# Shaping a minibinder against restriction endonuclease subunit S

The target, from Cyanophyceae restriction endonuclease subunit S: MQIKVEIPDELAFRLSPLQDQLPQILELGLREWNAIGQSGFSGLAEVLEFLANLPSSEEILALKPSETLQQQITSLLEKNRTVGLTTEEERLWQQYEYIEHLVRMAKAKALLKLKALS

The starting binder, 72 residues long: MSEEERRRELEEYMREGVRFVVEKIGFDDPEEMEENRAAIVEIIFIFEAPDYSEEEMERAFRRAVREYFESR

Predicted starting complex, target first:
């Protein structure tokens, strides 16, 4: 089966010497893409990389935190309610609040865009 | 955490989330917000909240929307 796509000239130049390896290169790329989409984001760098790939509004709305990150958030919330956070844990919490705000803004803009098209 | 405190936290967080969606994003029609409630609630709760039932979330959302638009 053949798939036809238009790609930037710079990418075409880089792939030209690798044409015999394209099926393997694409499979590696699909594994990486699926791992991020299935596992969710675990930090700011992953969110920034995801957004830099110019995802669709549907892809943005599907973005979710990884299970590990969610467990860390739950643990910090519980500690804050009982004994309070250390200075380092407060810095980590502020980073998570920044990530939450960034993802919330992206999702809200994506939903508004989808609403305008419907 | 008492049940009253738990409910108050949900209502306050939902109130702030609804305000954000209306004022910063531009959802300014309460009927349209109800039509998109599930998506909007998911946007407000990027990280999973403490165990709130879907019914509790629905009630808190509708209360927050009503309160916001009745205050105008």
């Amino acid at each position: 089966m053949q798939i036809k796509v238009e790609i930037p000239d710079e990418l075409a130049f880089r792939l030209s010497p690798l044409q015999d390896q394209l099926p393997q290169i694409l499979e590696l790329g699909l594994r990486e893409w699926n791992a991020i989409g299935q596992s969710g984001f675990s930090g700011l760098a992953e969110v920034l990389e995801f957004l830099a790939n110019l995802p669709s509004s549907e892809e943005i709305l599907a973005l979710k935190p990884s299970e590990t990150l969610q467990q860390q958030i739950t643990s910090l919330l519980e500690k804050n309610r009982t004994v309070g956070l250390t200075t380092e844990e407060e810095r980590l919490w502020q980073q998570y609040e920044y990530i939450e705000h960034l993802v919330r803004m992206a999702k809200a803009k994506a939903l508004l865009k989808l609403k305008a098209l419907s | 955490m008492s049940e009253e405190e738990r409910r108050r936290e949900l209502e306050e967080y939902m109130r702030e989330g609804v305000r954000f969606v209306v004022e910063k994003i531009g959802f300014d029609d309460p009927e349209e917000m109800e039509e998109n409630r599930a998506a909007i609630v998911e946007i407000i709760f990027i990280f999973e909240a403490p165990d709130y039932s879907e019914e509790e979330m629905e009630r808190a959302f509708r209360r927050a929307v009503r309160e916001y638009f009745e205050s105008r």

The site is mostly helical. Target residues E100 to K115 mix charged and nonpolar side chains and face the binder's first two helices. The loop after binder helix 2 reaches a patch around target F41, P65 and I73, with target Q70 and R81 nearby.

Every structure and effect here is predicted, with no input from binding measurements. Each design makes substitutions in the baseline, the best binder so far, and is compared with it.

## The loop and the helices beside it

Would you keep I40L+F47D or drop it? Drop it; predicted binding suffers badly. In the baseline, binder I40 only grazes target L111, while loop residue F47 nestles among target F41, P65, L69, I73, Y96 and E100. The variant has no reliable bound model. A charge in that largely oily pocket is the likely problem, though I40L may contribute.

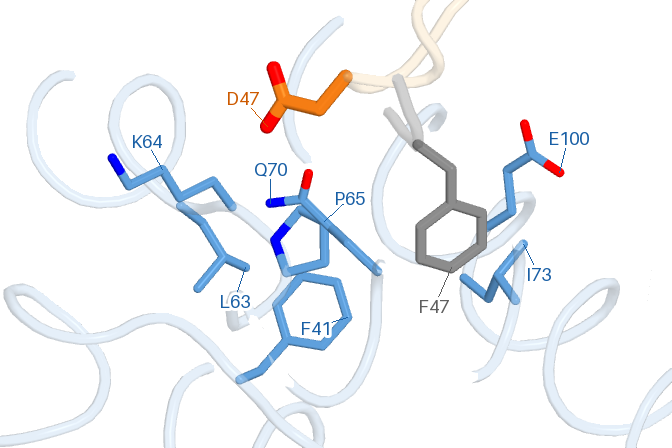
F47D near target F41, P65, I73 and E100, with the old side chain gray, the new one orange and target residues blue. The close-ups each come from a single predicted structure, whose polar contacts are dashed; the text counts only contacts that most of the models share.

Would Y13Q help or hurt? Neither, really, in the prediction. On binder helix 1, Y13 hydrogen-bonds to target E100 and R104, whereas glutamine finds no lasting partner. Those bonds seem dispensable, perhaps because water can replace them. The baseline keeps Y13.

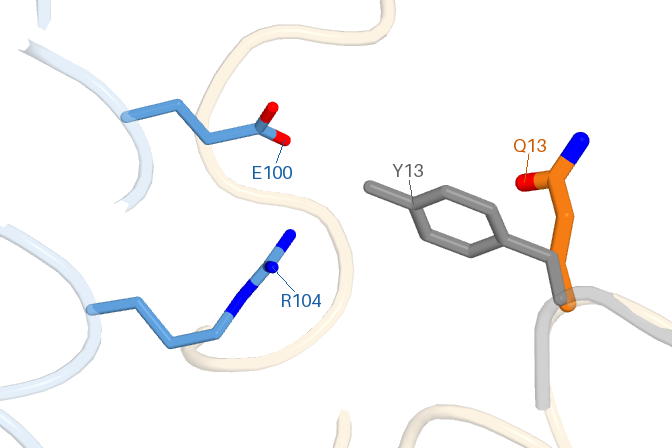
Y13Q beside target E100 and R104.

Is F47S likely to reinforce the interaction? No, it is predicted to undermine it. No convincing complex emerges, and this time the substitution stands alone. Small, polar serine presumably cannot fill the pocket that holds the phenylalanine ring.

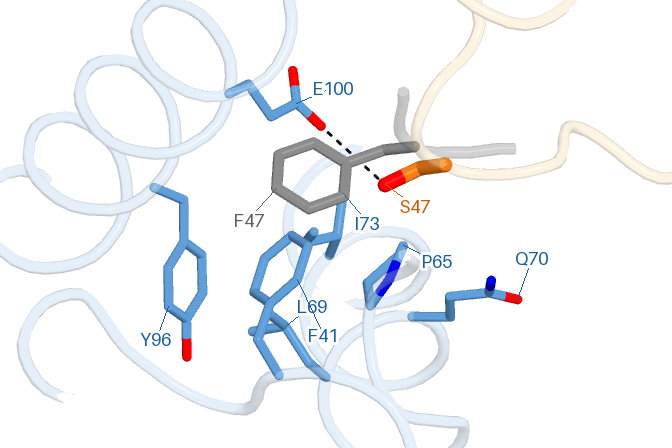
F47S among target F41, P65, L69, I73 and Y96.

Is F20W+F47S good or bad for binding? Bad, as modelled. F20 on binder helix 1 normally rests against target H101, R104 and M105, but this design cannot be placed with confidence. Since F47S alone does similar harm, we learn little about the tryptophan.

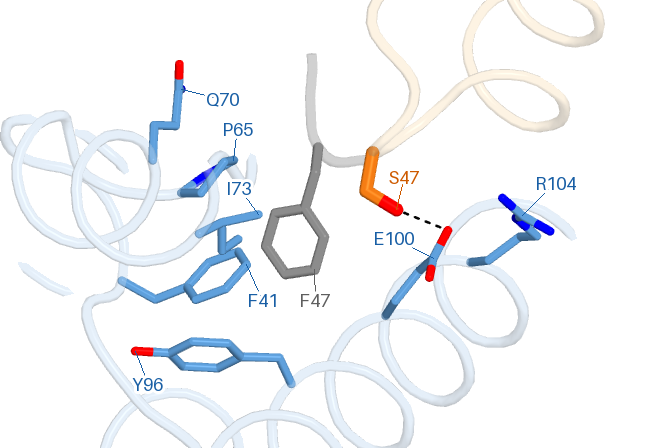
F47S with target F41, P65, Y96 and R104.

With I43E, would the binder hold on more firmly? No, it is expected to hold far less firmly. I43 on binder helix 2 sits among target L61, R104, K107, A108 and L111. Glutamate's position is uncertain, but burying its charge probably costs more than the nearby positive groups repay.

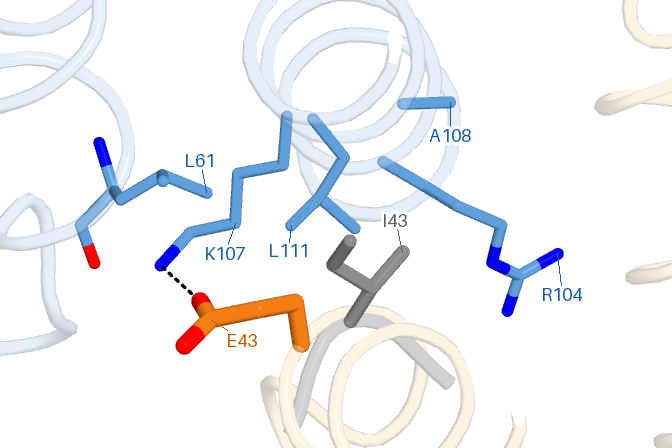
I43E amid target L61, R104, K107, A108 and L111.

## Along the target helix toward K115

Is E32D one to keep or drop? Either way; predicted binding hardly shifts, and the baseline stands. The shorter acid on binder helix 2 loses glutamate's packing against target K115 but preserves the salt bridge, so that packing appears to matter little.

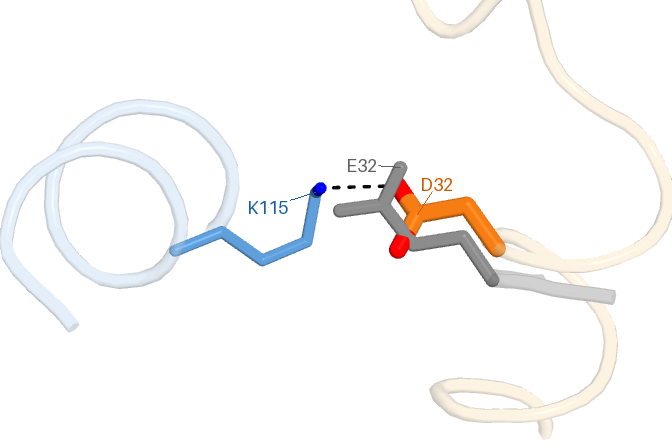
E32D next to target K115.

Would I25W+E48L help or hurt? Hurt, according to the prediction. Binder I25 lies against target M105, A108 and L112, and binder E48 touches target Q70, with a backbone hydrogen bond between them. Tryptophan may be too bulky, but without a trustworthy bound model or either substitution alone, the cause stays open.

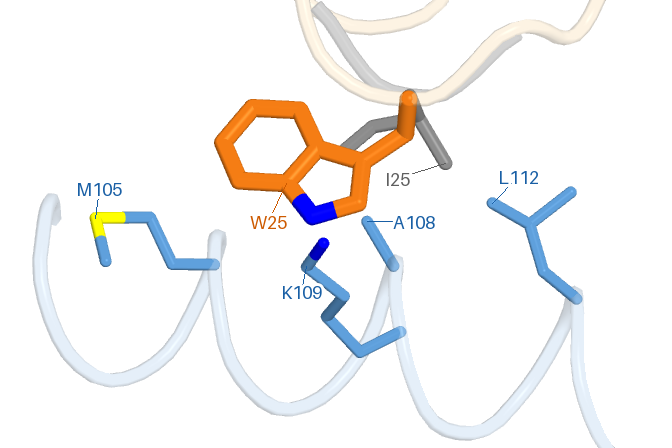
I25W near target M105, A108, K109 and L112.

Is V21F likely to reinforce the interaction? Yes, and the predicted gain is large. Valine on binder helix 1 makes no consistent target contact, while phenylalanine reaches target A108. Alanine's tiny side chain plausibly leaves a hollow that the ring can cover, shielding nonpolar surface from water. V21F joins the baseline.

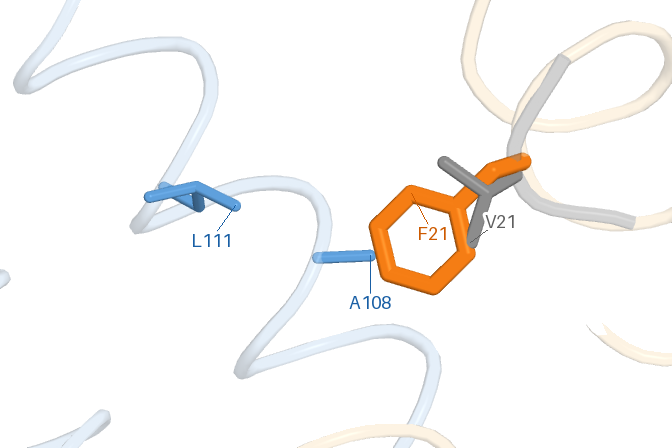
V21F beside target A108 and L111.

## The loops and the edges of the site

Good or bad for binding: D51E? Good, the prediction says. Aspartate in this binder loop has no stable partner, but glutamate forms a salt bridge with target R81. The charge is unchanged, so one extra carbon of reach is the likely benefit. D51E is carried forward too.

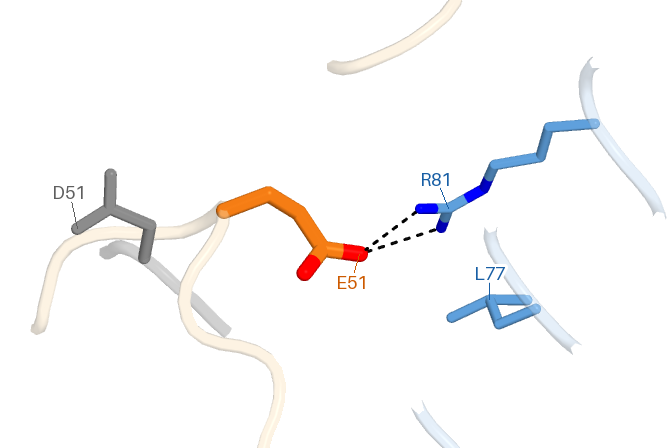
D51E near target L77 and R81.

Would I46Y give a firmer hold? No, the modelled hold is much weaker. Binder I46 leans on target E100, V103 and R104. Tyrosine touches target F41, P65, V103 and K107 and hydrogen-bonds to the backbone of target L63. Meanwhile, binder M1 and E9 lose target R81, and binder Y13 loses its bond to target E100. Accommodating the ring may pull helix 1 out of position.

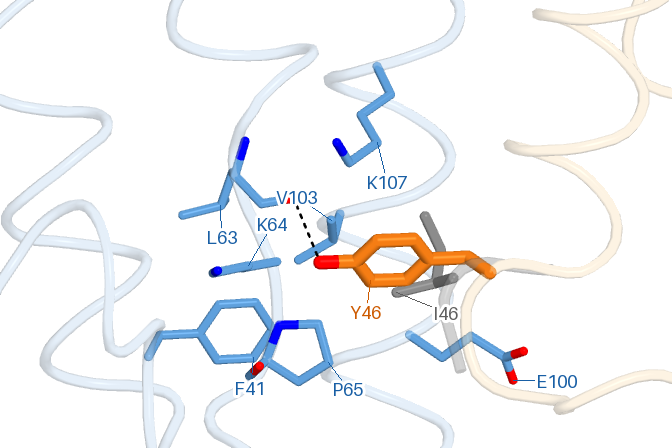
I46Y among target F41, L63, P65, V103 and K107.

Would you keep F27V+E51Q or drop it? Either way; computed binding is about level, so the baseline stays. Binder loop residue F27 covers target L111, L112 and K115, whereas valine merely brushes L112. Glutamine gives up the bridge to target R81. A new hydrogen bond from binder N36 to target K115 may compensate, but the contacts do not fully explain the tie, and it cautions against treating that bridge as essential.

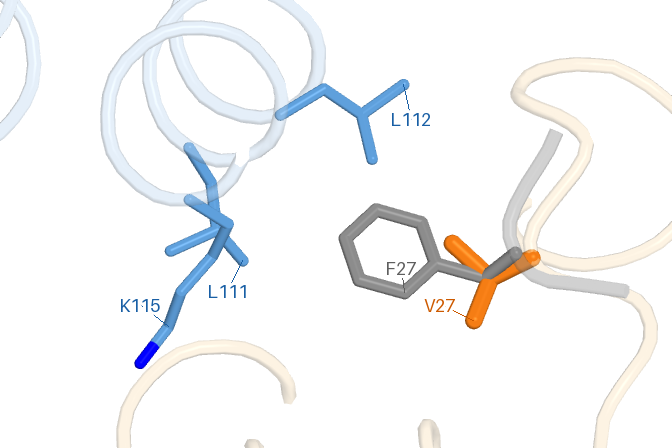
F27V beside target L111, L112 and K115.

Does I25N help or hurt? It hurts predicted binding. Asparagine on binder helix 1 still meets target A108 and adds a hydrogen bond to target K109, but loses target L112. Binder F20 also slips off target A108. The polar bond seems a poor trade for nonpolar packing.

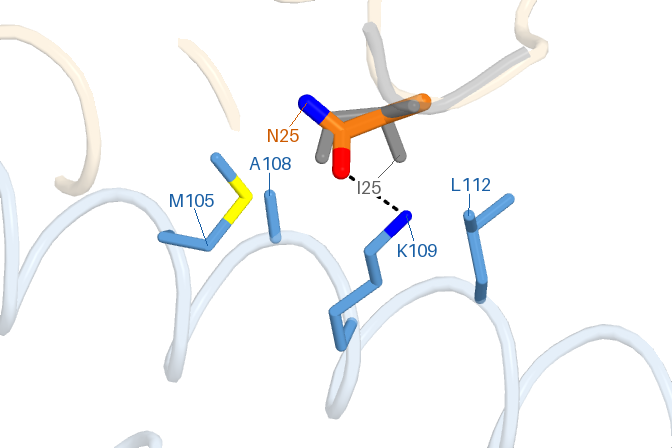
I25N with target M105, A108, K109 and L112.

## The central face and the adjoining loop

Is I46G+F47W likely to strengthen the interaction? No, it is expected to weaken it. Glycine leaves only faint contact with target E100 and R104. Tryptophan stays in the pocket, gaining target I99 but losing target L69, and binder helix 1 sheds the same contacts as with I46Y. A floppier loop, an oversized ring or both could be responsible.

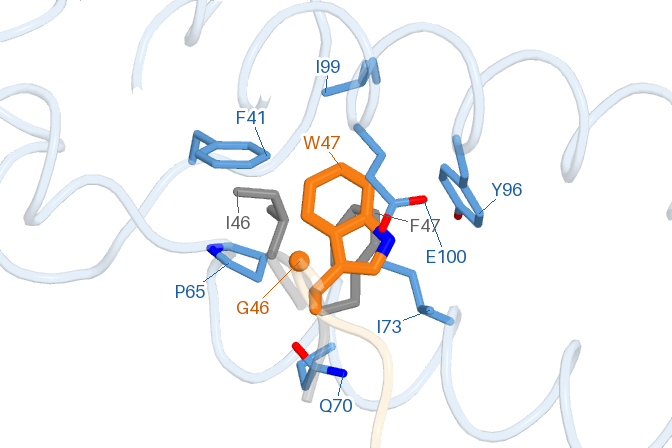
I46G+F47W near target F41, P65, I73, I99 and E100.

Is F20Q+F27I good or bad for binding? Very bad, as computed. Glutamine replaces the ring's packing against target R104, M105 and A108 with a hydrogen bond to R104, while isoleucine retains only target L112. The earlier tolerance of F27V points toward F20Q as the main cause, although this pair cannot establish that.

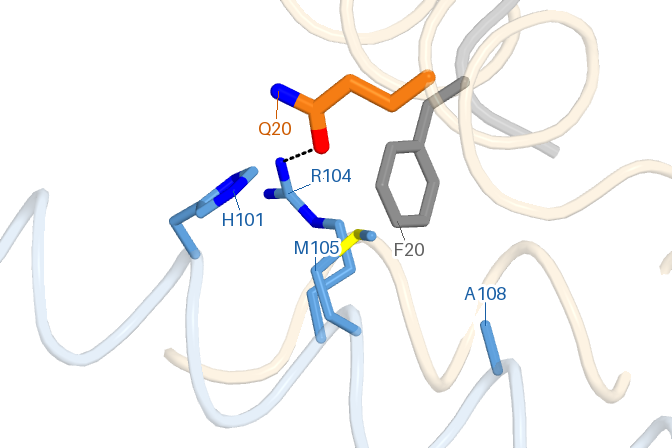
F20Q beside target H101, R104, M105 and A108.

Would the binder grip more firmly with I43Y? No, far less firmly in the prediction. Isoleucine fits between target L61 and the helix bearing R104 and L111, and tyrosine yields no dependable bound arrangement. The space probably has no room for a long, rigid ring.

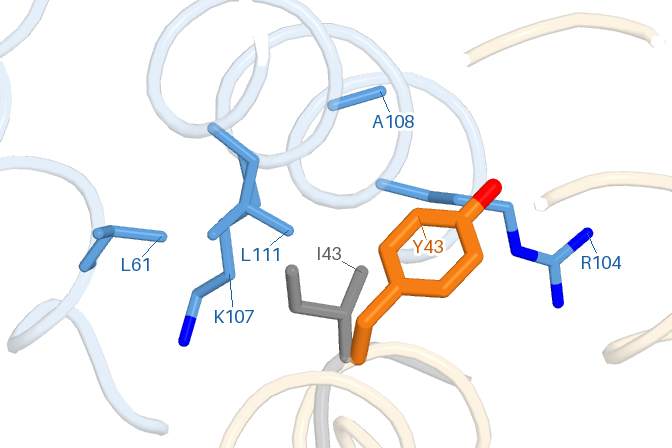
I43Y amid target L61, R104, K107, A108 and L111.

Should E32A+E48R be kept or dropped? Kept; predicted binding improves, and both enter the baseline. Alanine surrenders the salt bridge to target K115. Arginine trades target Q70 for packing against target L77, despite approaching the like charge of target R81. Binder F47 gains target Y96 and a backbone hydrogen bond to target Q70, while binder I46 swaps target E100 and V103 for P65. The loop may be better seated, but neither substitution can claim the credit alone.

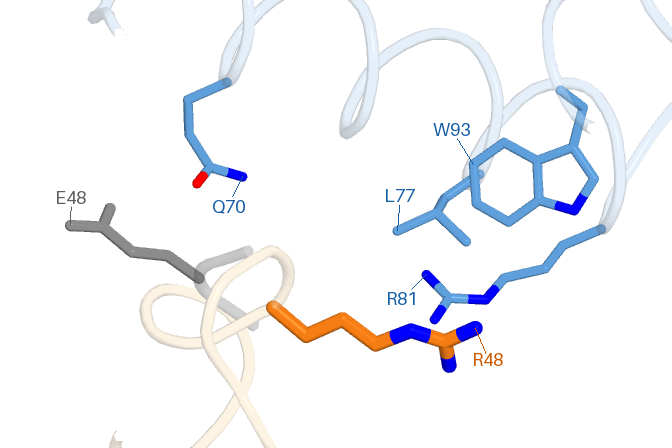
E48R near target Q70, L77, R81 and W93.

Would I43L help or hurt? Hurt, by a wide predicted margin. In this baseline, isoleucine presses against target R104, K107 and L111. Leucine touches target K107 and A108 and makes a backbone hydrogen bond to R104, but misses L111. The two side chains are equal in size and both nonpolar, which suggests that the position of the branch matters.

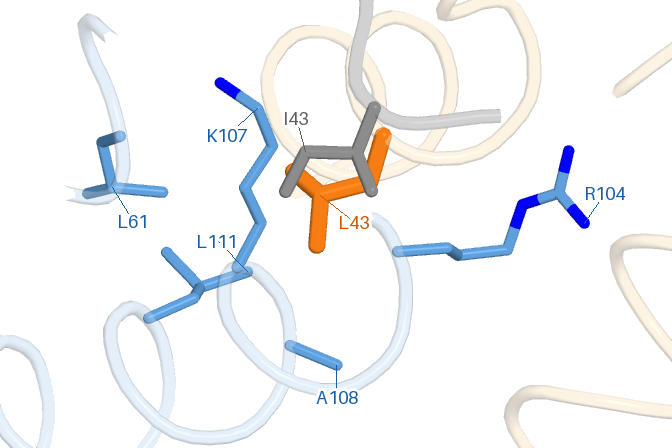
I43L with target R104, K107, A108 and L111.

Is F20V likely to reinforce the interaction? No, it is predicted to undermine it severely. Phenylalanine spans target H101, R104 and M105, while valine maintains no target contact. Being nonpolar is apparently not enough without the reach of the ring.

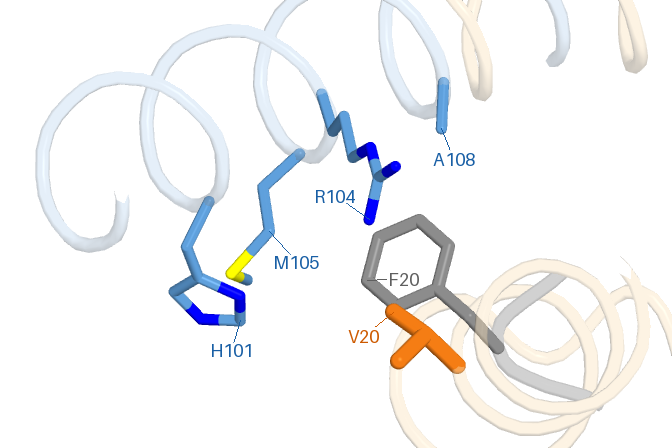
F20V near target H101, R104, M105 and A108.

## The interface as a whole

The best design is V21F+E32A+E48R+D51E, which is predicted to bind far better than the start.

Its sequence is: MSEEERRRELEEYMREGVRFFVEKIGFDDPEAMEENRAAIVEIIFIFRAPEYSEEEMERAFRRAVREYFESR

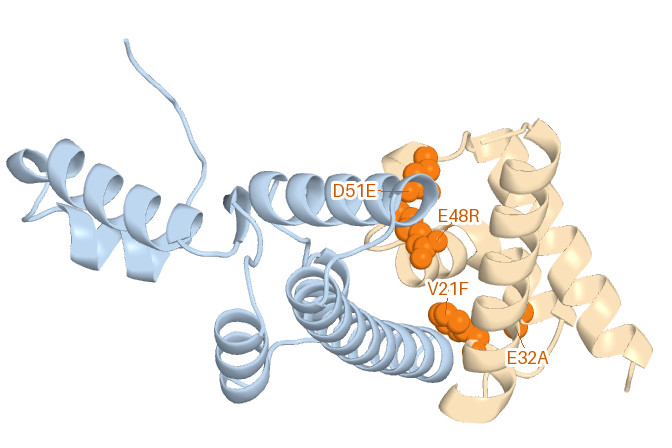
The final complex, with the target pale blue, the binder pale orange and the side chains of V21F+E32A+E48R+D51E as orange spheres.

The predictions favor a closely fitted nonpolar core. On the binder, that means phenylalanine at 47 for the target pocket around F41 and I73, at 20 against target H101 and M105, and at 21 over target A108. Binder position 43 calls for isoleucine, since glutamate, tyrosine and even leucine all fare far worse. Isoleucine is also the best option tried at binder positions 25 and 46.

The edges look more forgiving. Binder positions 13, 27 and 32 each tolerate some change, glutamate is preferred to aspartate at 51, and arginine at 48 is favored together with alanine at 32. What to avoid, on these predictions, is shrinking the core rings, putting charge into the nonpolar pockets, or giving up snug packing to gain a hydrogen bond.